Biochemist: A lone methionine sits among the helical residues of this site on an XRE family transcriptional regulator from Sutterellaceae.

The target is: MLETRIYLTNQLGSLLKDYRKSQNISQKELAERTQICQSRISFLENHPENISIGQLMRWLSVLGLEIKIAVKKDEPMTTEW

The starting minibinder, our first reference, is: SSMSLRELLRLLREIAENRDEEKVRRIAERIVREFRKEGYDAYYEVKFDEKKGEFEVPFIISKKES

In silico complex, binder last:
Amino acid sequence: MLETRIYLTNQLGSLLKDYRKSQNISQKELAERTQICQSRISFLENHPENISIGQLMRWLSVLGLEIKIAVKKDEPMTTEW
Amino acid sequence: SSMSLRELLRLLREIAENRDEEKVRRIAERIVREFRKEGYDAYYEVKFDEKKGEFEVPFIISKKES
């Protein structure tokens, strides 16, 4: 399986944290590689809705993840259902 | 000035609700510009599904090779 669908922003925070931990990357190392301060990393793992697009993309890049974005009109936009 | 995830989701919803191709393209351009501003290759397509009478707007975002 090459992708995970995310419908709630809290799912994103948990996913990012789990991937960081599974790769044995500390919050400090992640902060250095993403250019996001460590206290902000800690905050965003618990409050992902406030992450900026730039921060998200740098974070995903460090974790070796990619993102797909699309609009589906046949289904409700359910990222926050 | 950076777009948040919350704002991104709002713009995607606005695309889904719009029937004006020019508006849809302008919103999609705004989204793509945010990713490009952060140094990524970003593209979109606008496809019209004639059976459903609605637009589909896939985005492709990747890291630049340089």

Structural biologist: Every structure and outcome here is computed, and none is confirmed by experiment.

Biochemist: Consider the binder swaps R6K+F35I. Do they raise, lower or preserve binding?

Structural biologist: They lower predicted binding sharply. R6 forms a salt bridge with target E49 and a hydrogen bond with N50, while F35 rests against target I53, M57 and I69. The variant cannot be placed reliably, and either swap could be responsible.

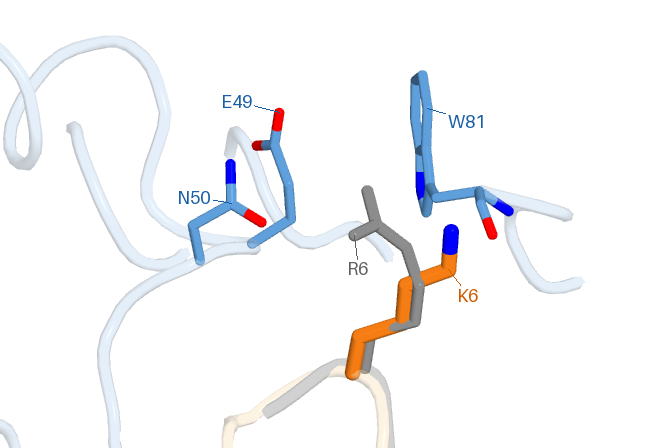
R6K near target E49 and N50, with the old side chain gray, the new one orange and target residues blue. Only one of the repeated predictions is pictured each time, with dashes for its possible hydrogen bonds; some don't hold up in repeat predictions, and the text doesn't count them.

Biochemist: Is L8I+E54Y worth pursuing?

Structural biologist: No, it is predicted to bind worse. Position 8 still meets target I53, and 54 still meets target K73, but binder M3 and L5 lose their packing against I53 and T9, respectively. The fit may shift around the first helix.

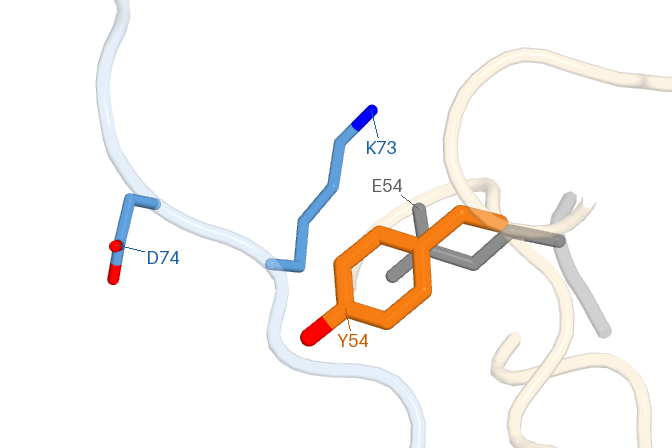
E54Y beside target K73 and D74.

Biochemist: Is E17D+K63H predicted to strengthen or weaken binding?

Structural biologist: Neither. Position 17 has no lasting target contact either way. Histidine only grazes target S61, so the hydrogen bond K63 makes there seems dispensable.

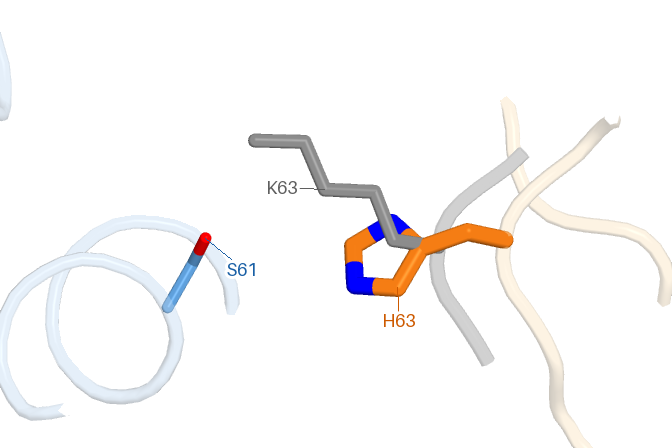
K63H beside target S61.

Biochemist: Consider Y40F. What happens to binding?

Structural biologist: It is predicted to fall. Both rings lie against target M57 from a binder loop. The hydroxyl apparently matters, though the contacts don't show why.

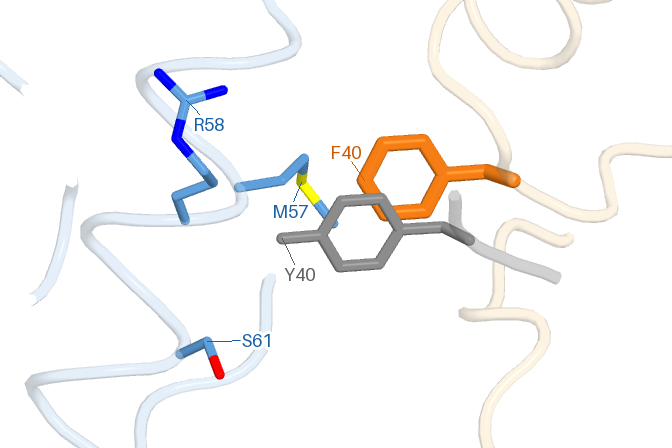
Y40F near target M57, R58 and S61.

Biochemist: Is F35L+K52R worth pursuing?

Structural biologist: No, modelled binding is far worse, with no dependable pose. Arginine keeps the charge that pairs K52 with target D74, whereas leucine removes a ring from the hydrophobic patch. I suspect F35L, but this step doesn't isolate it.

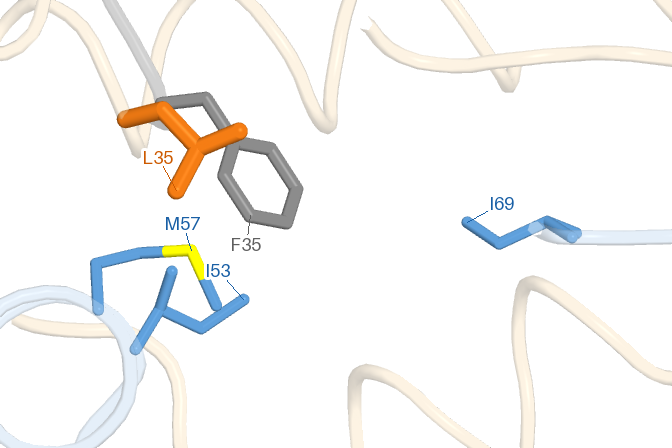
F35L among target I53, M57 and I69.

Biochemist: Should P58D strengthen or weaken binding?

Structural biologist: It is predicted to strengthen it, and becomes the reference. Proline in the binder's second strand brushes target I69; aspartate also brushes A70, and binder E56 now packs against target K72. Removing proline restores a backbone NH and may let the strand pair more regularly.

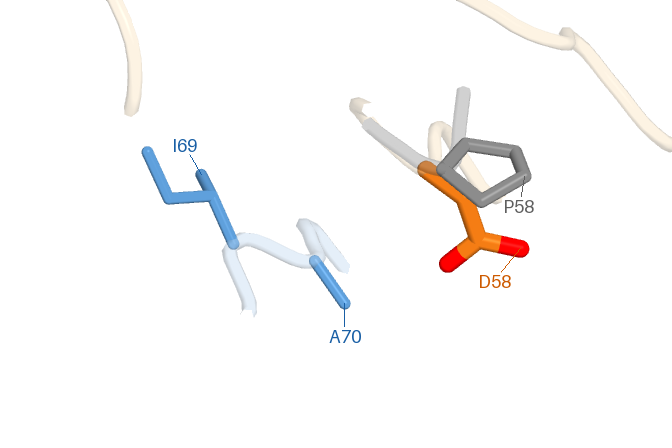
P58D beside target I69 and A70.

Biochemist: Take E56L+V57A. Does it raise, lower or preserve binding?

Structural biologist: It preserves predicted binding. L56 still meets target K72, and A57 keeps the backbone hydrogen bond to target V71. Added packing there and a salt bridge from binder E54 to target K73 bring no net gain.

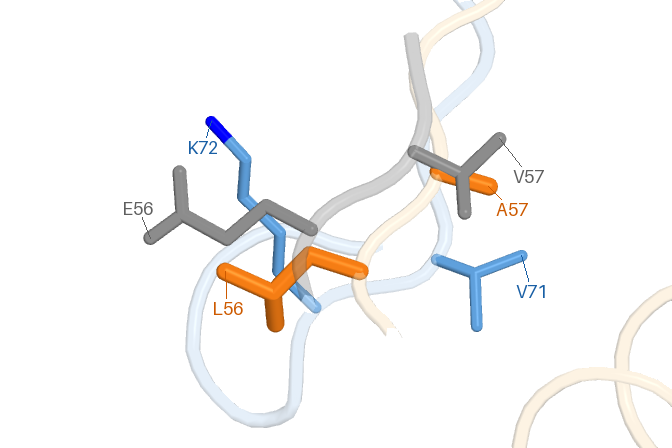
E56L+V57A beside target V71 and K72.

Biochemist: Is L5Q worth pursuing?

Structural biologist: No, it is expected to bind far worse. L5, in the first helix, nestles against target E49 and I51 and bonds to the I51 backbone. Glutamine leaves no convincing pose, probably because burying its polar amide is costly.

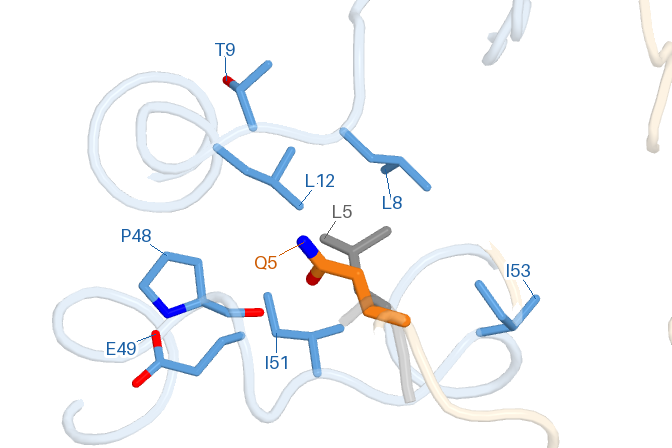
L5Q among target L12, E49 and I51.

Biochemist: Is R6P predicted to strengthen or weaken binding?

Structural biologist: To weaken it greatly, leaving the binder's placement uncertain. R6 makes a backbone hydrogen bond with target E49. Proline has no NH to donate, which plausibly breaks that link.

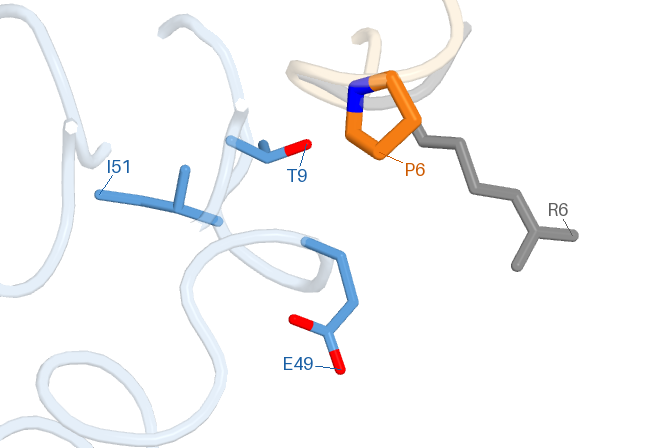
R6P near target T9, E49 and I51.

Biochemist: Consider E56Q+D58G. Which way does binding go?

Structural biologist: Far down, in the prediction. Position 56 lets go of target K72, glycine no longer reaches target A70, and binder L12 loses target V71, although V57 gains packing there. Glycine may make the strand too flexible.

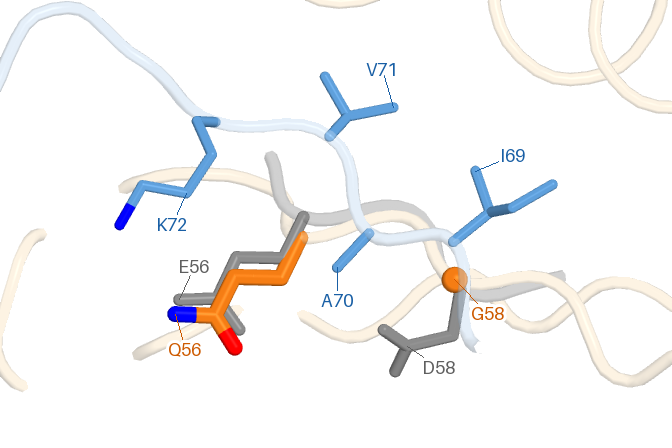
E56Q+D58G along target I69, A70, V71 and K72.

Biochemist: Does R6E+L8I merit pursuing?

Structural biologist: No, predicted binding is far worse, and no reliable complex emerges. Glutamate could repel target E49, while isoleucine changes the shape presented to target I53. Their effects can't be separated.

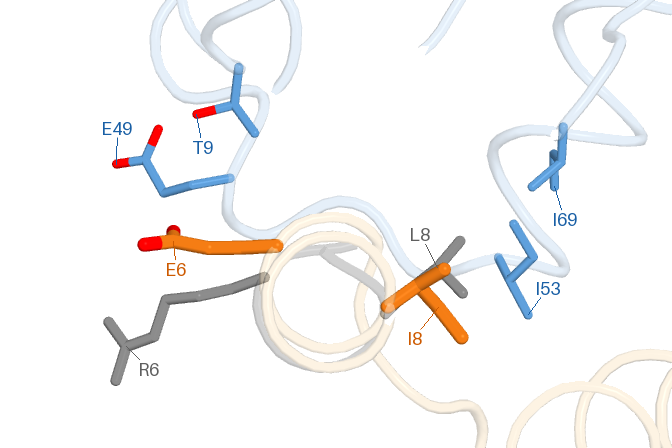
R6E+L8I near target E49 and I53.

Biochemist: Would M3T+E54G strengthen or weaken binding?

Structural biologist: Neither; predicted binding stays about level. Threonine keeps methionine's packing and backbone bond with target I53. Glycine gives up packing against target K73 and only skims it and D74, with no evident net cost.

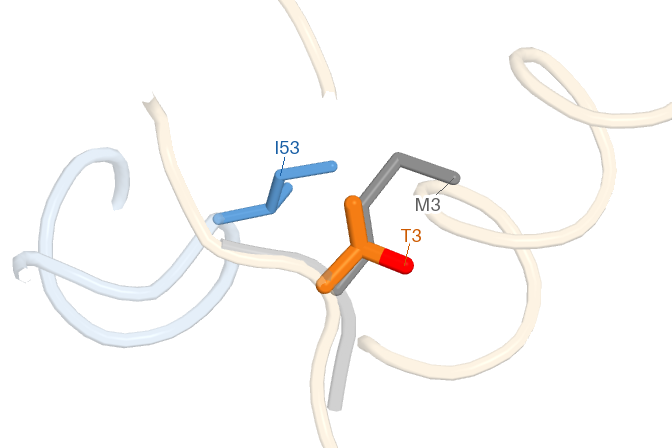
M3T beside target I53.

Biochemist: Consider E56M+V57T. Does binding change?

Structural biologist: Hardly, as modelled. Position 56 trades packing against target K72 for a glancing touch on V71. T57 retains the backbone bond to target V71, which may matter more than either side chain.

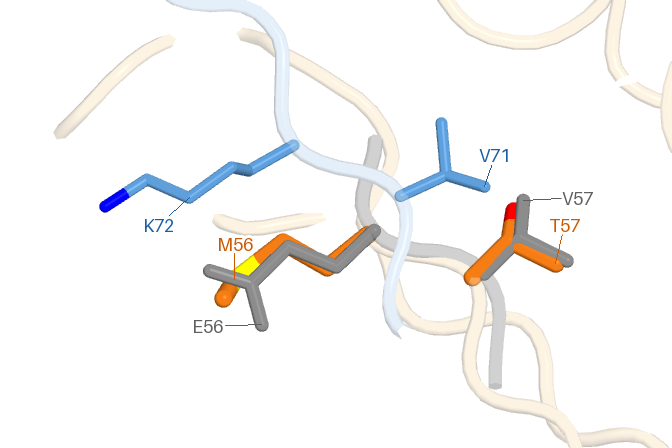
E56M+V57T beside target V71 and K72.

Biochemist: Is S4T+D49N worth pursuing?

Structural biologist: Yes, it is predicted to bind better, and both swaps join the reference. S4, just before the first helix, only brushes the target, whereas threonine settles against target N50, perhaps through its extra methyl. Position 49 has no lasting contact either way, but could contribute indirectly.

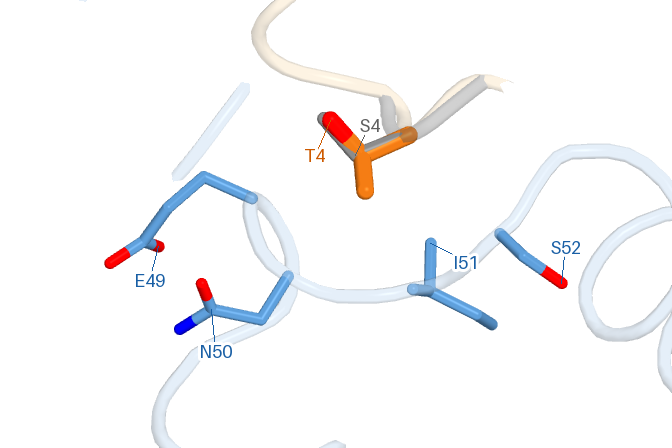
S4T beside target E49, N50, I51 and S52.

Biochemist: Is L5Q+F35Y predicted to strengthen or weaken binding?

Structural biologist: To weaken it severely, with no trustworthy pose. Tyrosine would bring a hydroxyl toward target I53, M57 and I69, but L5Q alone already disrupts the modelled complex, so we learn little about F35Y.

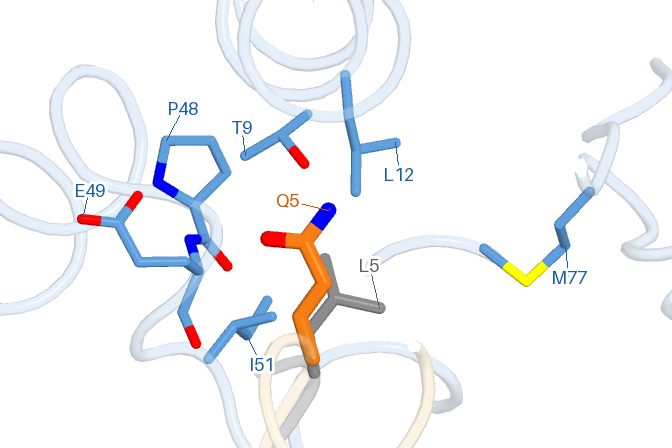
L5Q laid onto the earlier design's pose, near target L12, E49 and I51.

Biochemist: Take E38I+E56D. Does it raise, lower or preserve binding?

Structural biologist: It preserves computed binding. In the second helix, isoleucine keeps the contact with target G54 and adds I53, while the shorter D56 largely slips off target K72. These changes may cancel, or both may be minor.

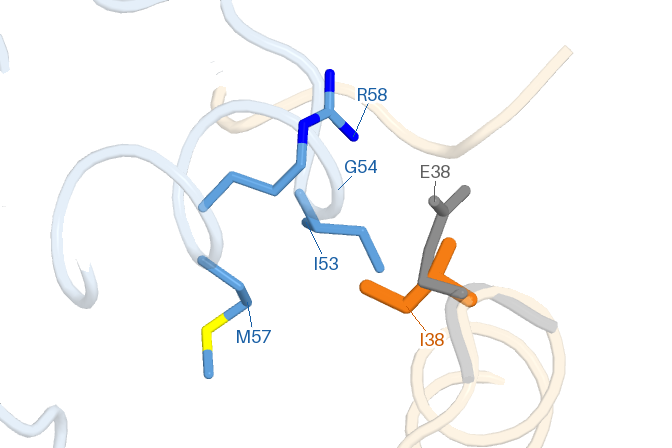
E38I near target I53, G54 and R58.

Biochemist: Is E56Q+V57L worth pursuing?

Structural biologist: Not for binding, which is predicted to stay about the same. Q56 keeps target K72 and adds A70, L57 holds the backbone bond to target V71, and binder I15 and N18 gain hydrogen bonds to target K73. Tolerance of E56Q here points toward D58G as the earlier problem.

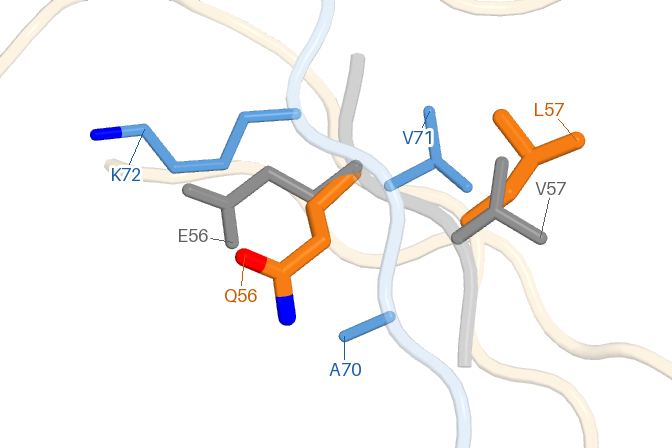
E56Q+V57L beside target A70, V71 and K72, with the old binder laid onto the new pose.

Biochemist: Should R13Q strengthen or weaken binding?

Structural biologist: Neither, by the prediction. Neither side chain engages the target steadily from this first-helix position, so the charge seems unnecessary.

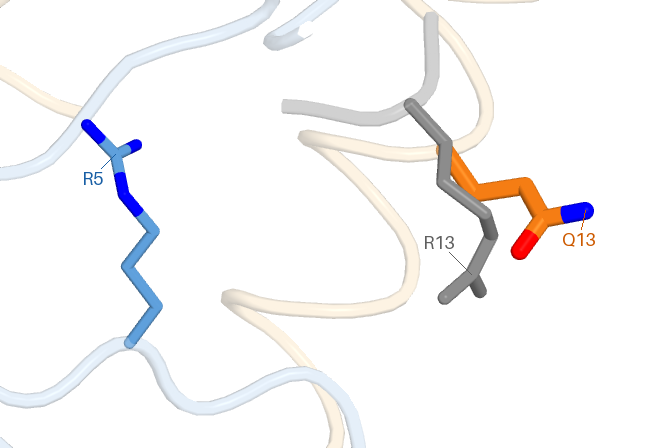
R13Q with target R5.

Biochemist: Consider L9F+E50P. What does this step do to binding?

Structural biologist: It raises predicted binding, and both swaps enter the reference. L9 only grazes target T9, while phenylalanine spreads across Y7, L8 and T9 of the target. Binder L5 gains target L56 and E38 gains target I53, though R6 loses its salt bridge and binder L8 its packing. P50 sits in a loop without lasting target contact, so the larger ring is the likelier cause, although it isn't tested alone.

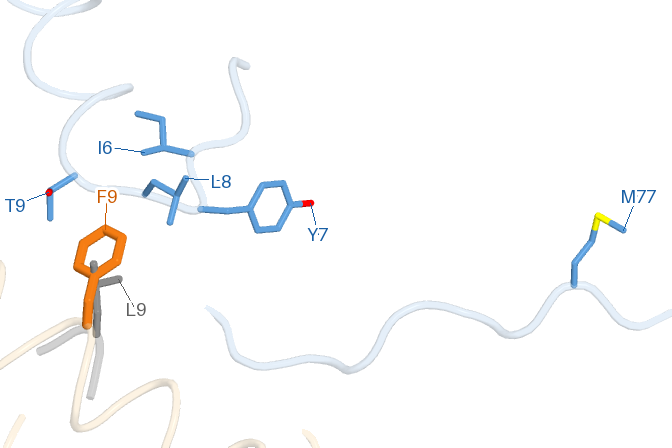
L9F beside target Y7, L8 and T9.

Biochemist: Which design is best overall?

Structural biologist: The one carrying S4T+L9F+D49N+E50P+P58D. It has a confidently modelled interface and is predicted to bind far better than the start.

Its sequence is: SSMTLRELFRLLREIAENRDEEKVRRIAERIVREFRKEGYDAYYEVKFNPKKGEFEVDFIISKKES

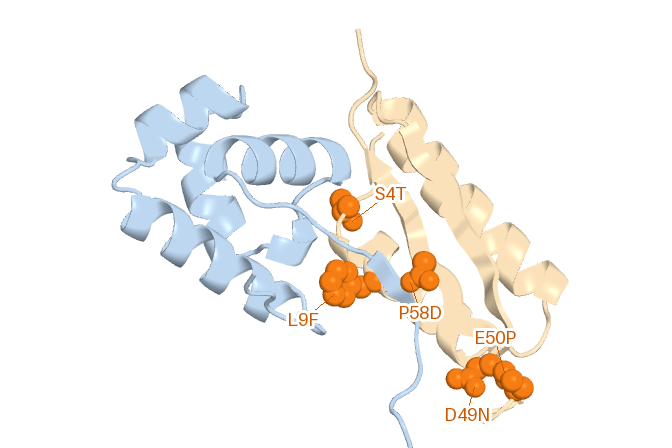
The final complex, with the target pale blue, the binder pale orange and side chains that differ from the start as orange spheres.

Biochemist: What does this target want from a binder?

Structural biologist: The predictions favor hydrophobic packing framed by backbone hydrogen bonds. Binder positions 3, 5 and 6 bond to target I53, I51 and E49, while 57 and 59 pair with target V71 and I69. Keep leucine at 5, arginine at 6 and tyrosine at 40, against target M57. Paired swaps also suggest keeping phenylalanine at 35 and choosing threonine at 4 and phenylalanine at 9. At 58, aspartate is favored over proline and probably glycine.

Binder positions 13, 17, 56 and 57 tolerate change, and extra contacts alone don't guarantee a gain. The predictions argue against glutamine at 5 and proline at 6 and, less certainly, against an acid at 6, isoleucine at 8 or a smaller aliphatic side chain at 35.